# Interface mutations in a minibinder against ribosomal protein uL22

The target was bacterial large ribosomal subunit protein uL22.

Target sequence: MEAYAKAKWVGYPVNKVRLVMELIKGKDVETAINILNFTPNFAAKSIMKTLKSAVANLIDNNRETAVDTNSVFINTMYADEGPTMKRFKPRAQGRATRIRKRTSHIYIKVATKE

Starting binder sequence: PPPPDEKFSEAERREGVRLLREAARRGEPLSEEDQRFVARLLRSGAITKDDLFELWDEDPRKGWAVFRLVFEALNQ

A model of the two together, with the target as the first chain:
């Protein structure tokens, strides 16, 4: 059994998202959630939400099947670079500062072991 | 998804969601009776994916608690 989830337009640079992904790549979902809970950054929160969505999809697709919680693991996970958004923010000195906000797209697939 | 052979009222759906929420917040397992009730709601589709997302977002620091409760109920 397997299921996936995507998160688009995550407001965090792709290289930083990938660094957090390296902490949980290939781990079971319970271990991954614990690591992400103790990783205090925005990428960890976005990855956590996407991971929970993938698990919810696994449950939704397989409600008639008994699943051992220890058997659910991260099968495939990657991030792609999204568009960079350009914004202007007023400053106290009366000038506008250009702000560049990078975005990412996250993909996570979870699966059960045989 | 299997059509529910059994229809559940909105009140029953809310009670099942409440039981999951309370157990997750306290870090305690559901009773065997409550597991069977919640399992029926889950198998019928009365507790939806959106309900599960809502439960998970309410206490993200607990992490796996709602997932564990759901899987334990379905394994009954």
């Amino acid at each position: 059994m397997e299921a996936y989830a995507k998160a688009k337009w995550v407001g965090y640079p792709v290289n930083k998202v990938r660094l957090v992904m390296e902490l949980i790549k290939g781990k079971d979902v319970e271990t991954a959630i614990n690591i992400l809970n103790f990783t205090p950054n925005f990428a960890a929160k976005s990855i956590m939400k996407t991971l929970k969505s993938a698990v919810a999809n696994l449950i939704d697709n397989n409600r008639e099947t008994a699943v051992d919680t220890n058997s659910v693991f991260i099968n495939t996970m990657y991030a792609d670079e999204g568009p960079t958004m350009k914004r202007f923010k007023p400053r106290a000195q009366g000038r506008a500062t250009r702000i560049r906000k990078r975005t990412s797209h996250i993909y996570i697939k979870v699966a059960t072991k045989e | 998804p299997p059509p529910p052979d059994e229809k559940f009222s909105e009140a029953e759906r809310r009670e099942g969601v409440r039981l999951l929420r309370e157990a997750a917040r306290r870090g305690e397992p559901l009773s065997e009776e409550d597991q069977r009730f919640v399992a029926r709601l889950l198998r019928s589709g009365a507790i939806t994916k959106d309900d599960l997302f809502e439960l998970w977002d309410e206490d993200p620091r607990k992490g796996w608690a709602v997932f564990r409760l759901v899987f334990e109920a379905l394994n009954q």

All structures and binding effects described here were predicted by computation, not measured experimentally.

## R43→E and F67→M

Binder R43, in helix 2, grazed target R63, while F67, in helix 4, rested against target V55 and I59. Predicted binding was reduced. No reliable complex was modelled, leaving the cause unclear, though methionine may have covered that hydrophobic patch less well than a ring.

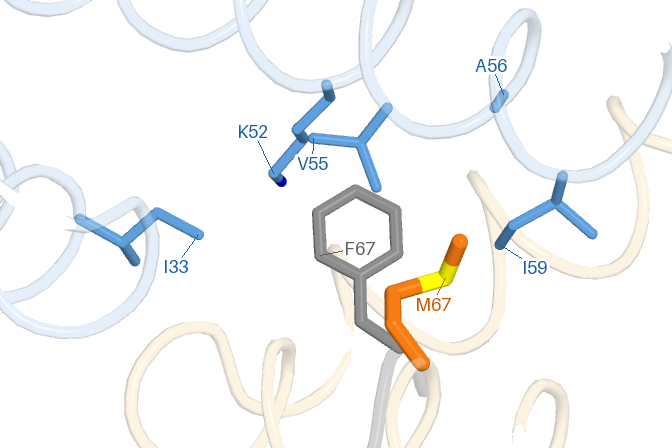
F67→M near target V55 and I59, with the old side chain gray, the new one orange and target residues blue. Here and below, any dashes link polar atoms that lie close in one sampled model; the text counts only contacts that most of the models share.

## K49→D, F53→W and W64→Y

In binder helix 3, K49 hydrogen-bonded to target N57, and F53 touched target S53 and A56. W64, in helix 4, covered target V29, E30, I33, V55 and T69. The combination was computed to be unfavorable. Its placement was uncertain, but aspartate may have been repelled by nearby target D60.

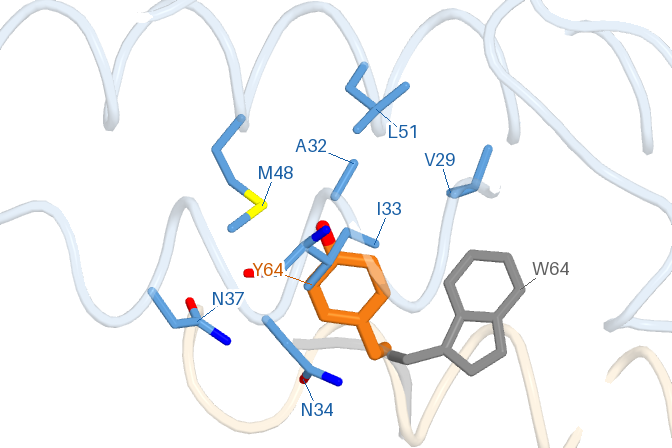
W64→Y, overlaid on the earlier design's pose, near target V29, I33 and N34.

## W56→M and P60→Q

Binder W56, in helix 3, lay against target K52 and A56, while P60, in helix 4, brushed target N37 and K52. Predicted binding was essentially unchanged, and neither mutation was kept. M56 retained both partners and added target V55 and a backbone hydrogen bond to target K52, while Q60 made no lasting contact. A flexible hydrophobic side chain apparently sufficed at position 56.

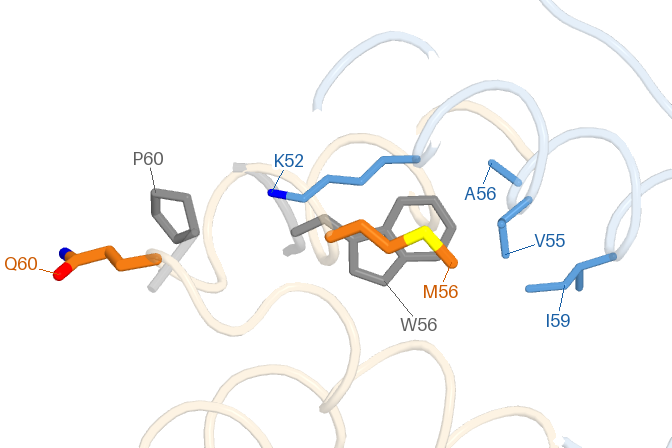
W56→M and P60→Q with target K52, V55 and A56.

## L42→I, K49→P and N75→D

Binder L42, in helix 2, formed a backbone hydrogen bond to target R63. K49 bonded to target N57, and N75, in helix 4, to the backbone of target V67. The mutations were predicted to impair binding. No dependable pose emerged; proline may have disturbed helix 3, besides removing a hydrogen-bond donor.

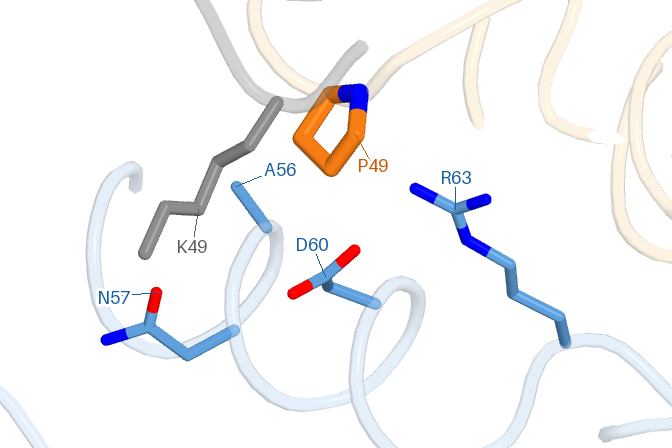
K49→P near target A56, N57 and D60.

## G63→D, F67→Y and F71→M

Along binder helix 4, G63 scarcely reached target I33 and K52, F67 met target V55 and I59, and F71 met target I59, V67 and T69. Predicted binding stayed about level, so the starting design was retained. D63 formed a salt bridge with target K52, and Y67 and M71 preserved the old packing. Binder F53 lost target A56, possibly offsetting any gain.

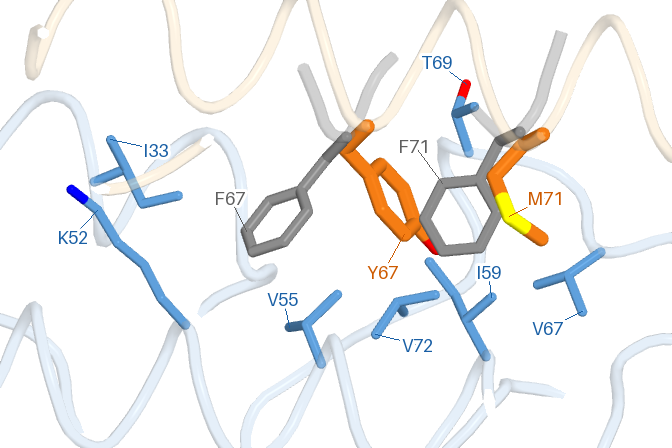
F67→Y and F71→M with target V55, I59, V67 and T69.

## R43→N, G63→D and W64→Y

Binder R43 and G63 had only marginal contacts, whereas W64 covered the target patch around V29, I33 and V55. Predicted binding was weaker. Without a trustworthy pose, contacts could not explain the loss, although the earlier tolerance of D63 pointed toward the other two mutations.

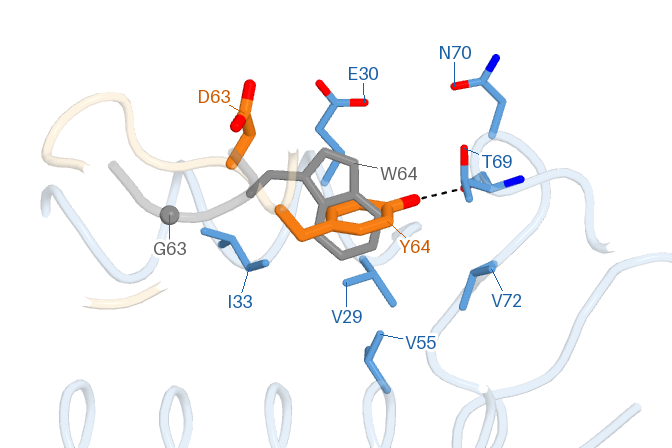
W64→Y and G63→D with target V29, E30, I33 and V55.

## K49→M and G63→A

Binder K49 touched target A56 and bonded to target N57, while G63 sat at the fringe of target I33 and K52. The pair was predicted to destabilize the complex. The geometry was unresolved, but methionine's inability to replace lysine's hydrogen bond plausibly contributed.

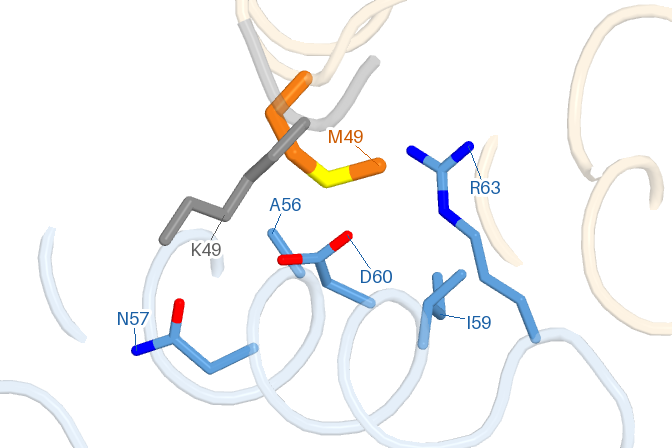
K49→M near target A56, N57 and D60.

## P2→L, F67→R and R68→L

Binder loop residue P2 touched target E64, F67 met target V55 and I59, and neighboring R68 formed a salt bridge with target E30. These mutations were computed to be unfavorable. No clear pose resulted; placing a charge on a hydrophobic patch and removing a salt bridge were both possible costs.

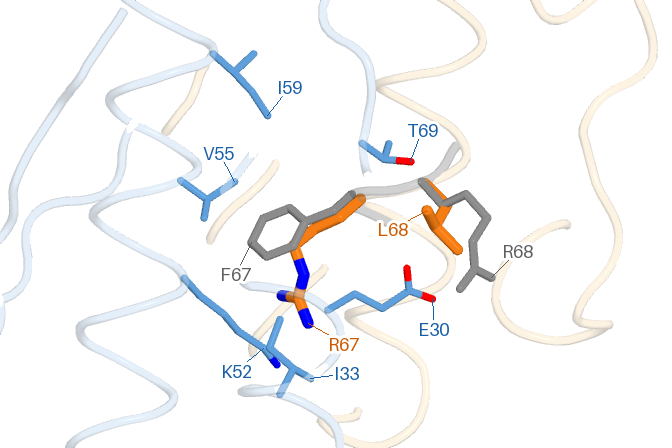
F67→R and R68→L, overlaid on the earlier design's pose, with target E30, V55 and I59.

## K49→R, G63→D and F67→Y

Still in the starting binder, K49 contacted target A56 and N57, G63 skimmed target I33 and K52, and F67 met target V55 and I59. Predicted binding was improved, making this mutant the best design so far. R49 hydrogen-bonded to target S53 and N57 and touched target A56 and D60. D63 formed a salt bridge with target K52, and Y67 kept its hydrophobic partners. Because D63 and Y67 had been neutral alongside M71, arginine's wider hydrogen bonding was a likely contributor, though it was never tested alone.

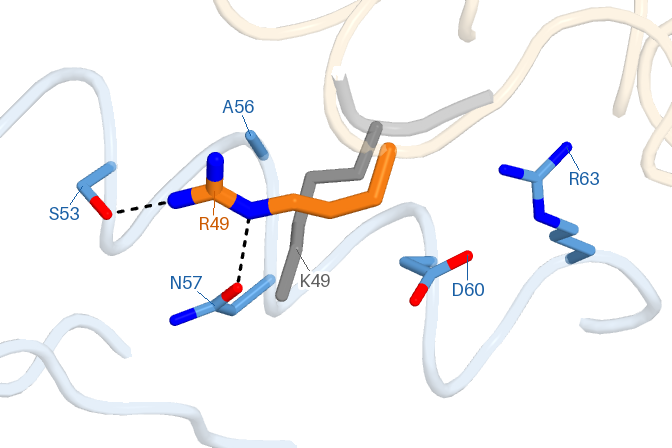
K49→R with target S53, A56, N57 and D60.

## T48→D and W64→F

Binder loop residue T48 lightly touched target R63, and W64 lay on target V29, E30, I33 and V55. Predicted binding was much weaker, and the mutant was discarded. It could not be placed reliably, so the effects of the new charge and the smaller ring remained unexplained.

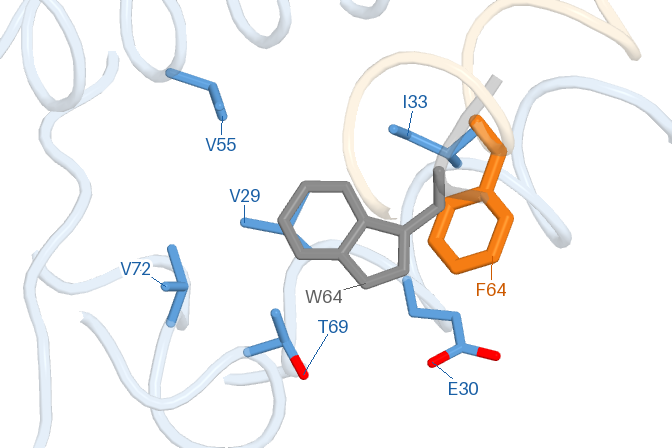
W64→F near target V29, E30, I33 and V55.

## P4→S, F53→L and W64→V

Binder loop residue P4 grazed target E64, F53 touched target K49, K52 and S53, and W64 covered target V29, E30, I33 and V55. The mutations were predicted to stabilize the complex, and all were carried forward. S4 had no persistent contact, L53 met target K52 and A56, and V64 retained target E30 and I33. Binder Y67 left target I59 for V29 and E30, suggesting that compact valine freed room that aromatic residues at position 64 had not.

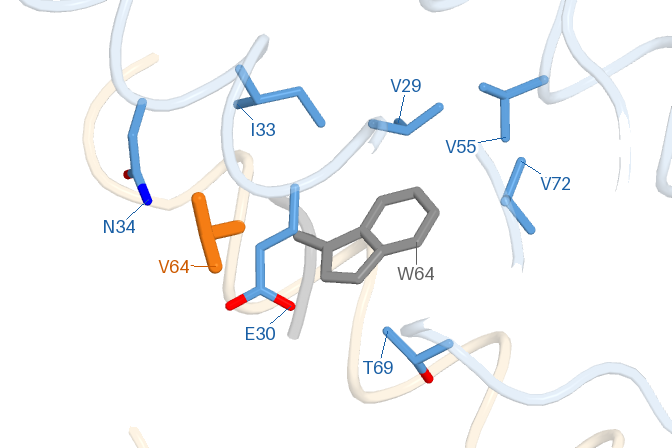
W64→V near target V29, E30 and I33.

## F71→M and N75→E

Binder F71 now contacted target V55, I59, V67, T69 and V72, while N75 only brushed target A66, V67 and D68. Predicted binding was stronger, and both mutations were kept. M71 retained target I59, V67 and T69. E75 hydrogen-bonded to the backbone and side chain of target T69, and binder L74 gained a backbone-to-backbone bond with target V67. These bonds to the target loop may have outweighed repulsion between E75 and target D68.

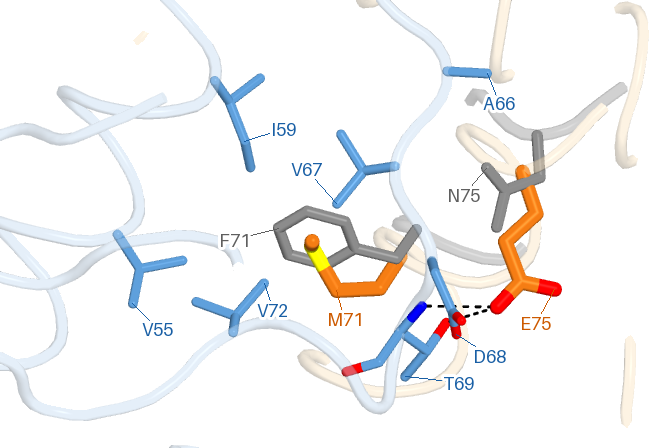
F71→M and N75→E with target I59, V67, D68 and T69.

## D57→N and E75→D

Binder D57, in helix 3, formed a salt bridge with target K52, and E75 bonded to target T69. The pair was computed to be favorable, giving a new best design so far. N57 hydrogen-bonded to target K52, while D75 kept both bonds to target T69 and added contact with target V67. With binder D63 already pairing with that lysine, a second acid may have been unnecessary, but the contacts did not clearly explain the gain.

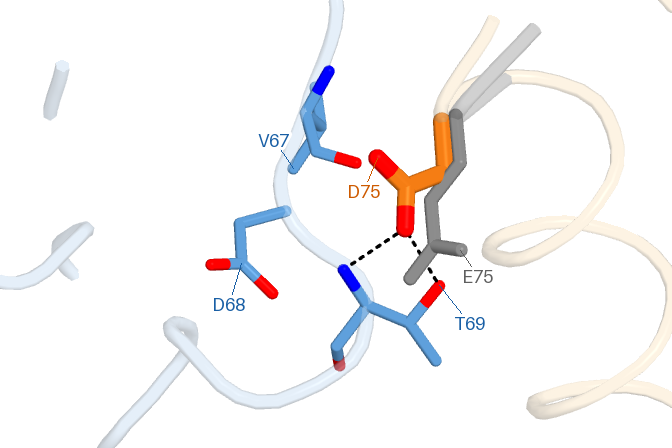
E75→D with target V67, D68 and T69.

## P3→S, E10→D and D75→N

Binder loop residue P3 skimmed target E64, E10 in helix 1 had no stable contact, and D75 bonded to target T69. Predicted binding was about the same, and the mutant was not adopted. Neither S3 nor D10 engaged the target steadily, and N75 only grazed target D68. Relief of charge repulsion may have balanced the lost hydrogen bonds.

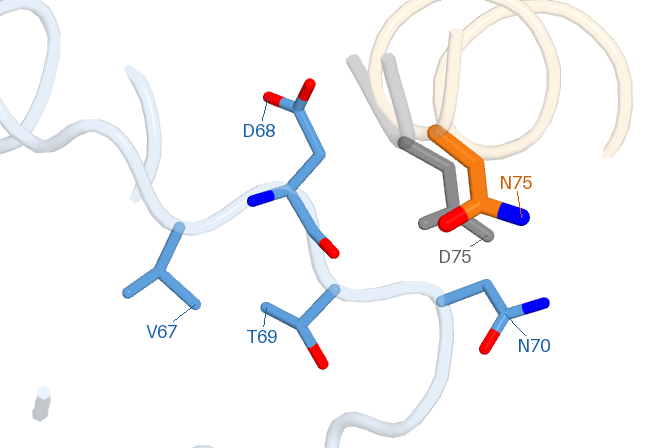
D75→N with target V67, D68, T69 and N70.

## R43→M and D63→Q

Binder R43 by now hydrogen-bonded to the backbone of target R63, and D63 held its salt bridge with target K52. Predicted binding was sharply reduced, and neither mutation was retained. M43 made only glancing contacts. Q63 hydrogen-bonded to target N37 and K52 and touched target M48, while binder P60 lost its backbone bond to target N37. The neutral bonds apparently could not replace the lost interactions, though neither mutation could be blamed alone.

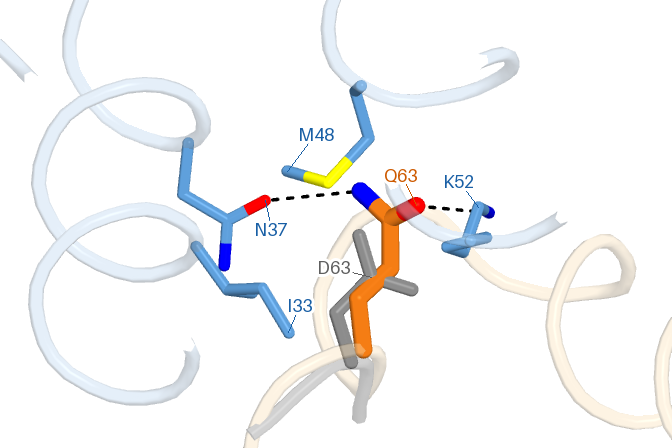
D63→Q with target N37, M48 and K52.

## K62→N and D75→N

In binder helix 4, K62 had no lasting target contact, while D75 bonded to target T69 beside target D68. Predicted binding was effectively unchanged, so the best design so far stood. N62 remained unengaged, and N75 touched target V67 without the hydrogen bonds, again suggesting a trade between bonding and repulsion.

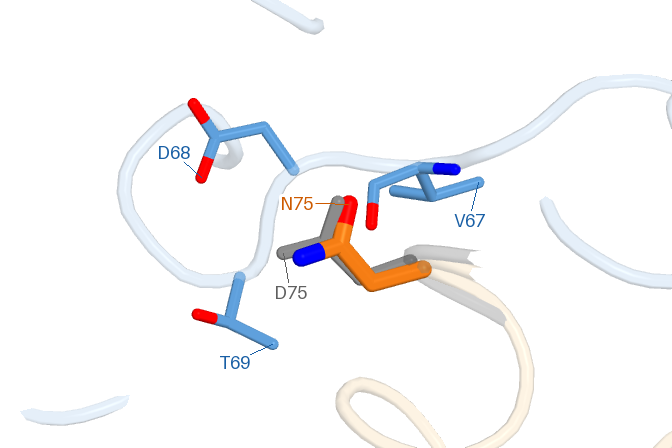
D75→N with target V67, D68 and T69.

## The resulting design and the target's preferences

The best design overall carried K49→R, F53→L, D57→N, G63→D, W64→V, F67→Y, F71→M and N75→D. Its interface was confidently modelled, and its predicted binding was far stronger than that of the starting binder.

Final binder sequence: PPPSDEKFSEAERREGVRLLREAARRGEPLSEEDQRFVARLLRSGAITRDDLLELWNEDPRKDVAVYRLVMEALDQ

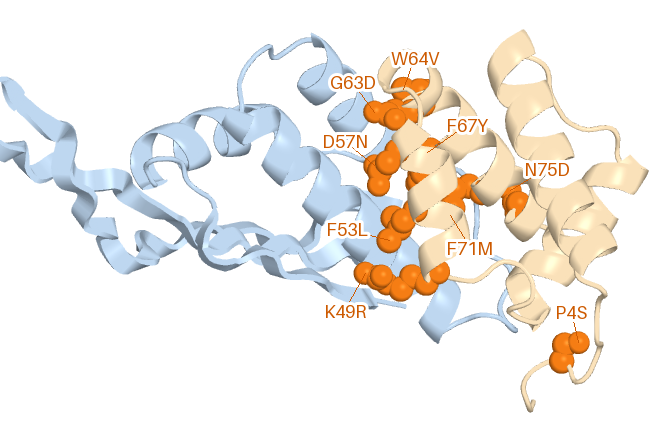
The whole final complex, with the target pale blue, the binder pale orange and side chains that differ from the start as orange spheres.

Because mutations came in groups, preferences at single positions remained inferences. The predictions favored a hydrophobic binder core: L53 and W56 against target K52, V55 and A56; compact V64 beside aromatic Y67 over target V29, E30 and I33; and M71 and L74 near target I59, V67 and T69. Methionine appeared tolerable at binder position 56.

Around this core, they favored binder arginines at 43, 49 and 68, facing the target's R63 backbone, N57 and E30, respectively, with binder D63 and N57 engaging target K52. Aspartate and asparagine served about equally at binder position 75 in the final background.

The predictions disfavored combinations that replaced binder R43 or R68, removed the positive charge at 49, put alanine or glutamine at 63, used tyrosine or phenylalanine at 64, or gave up the aromatic ring at 67.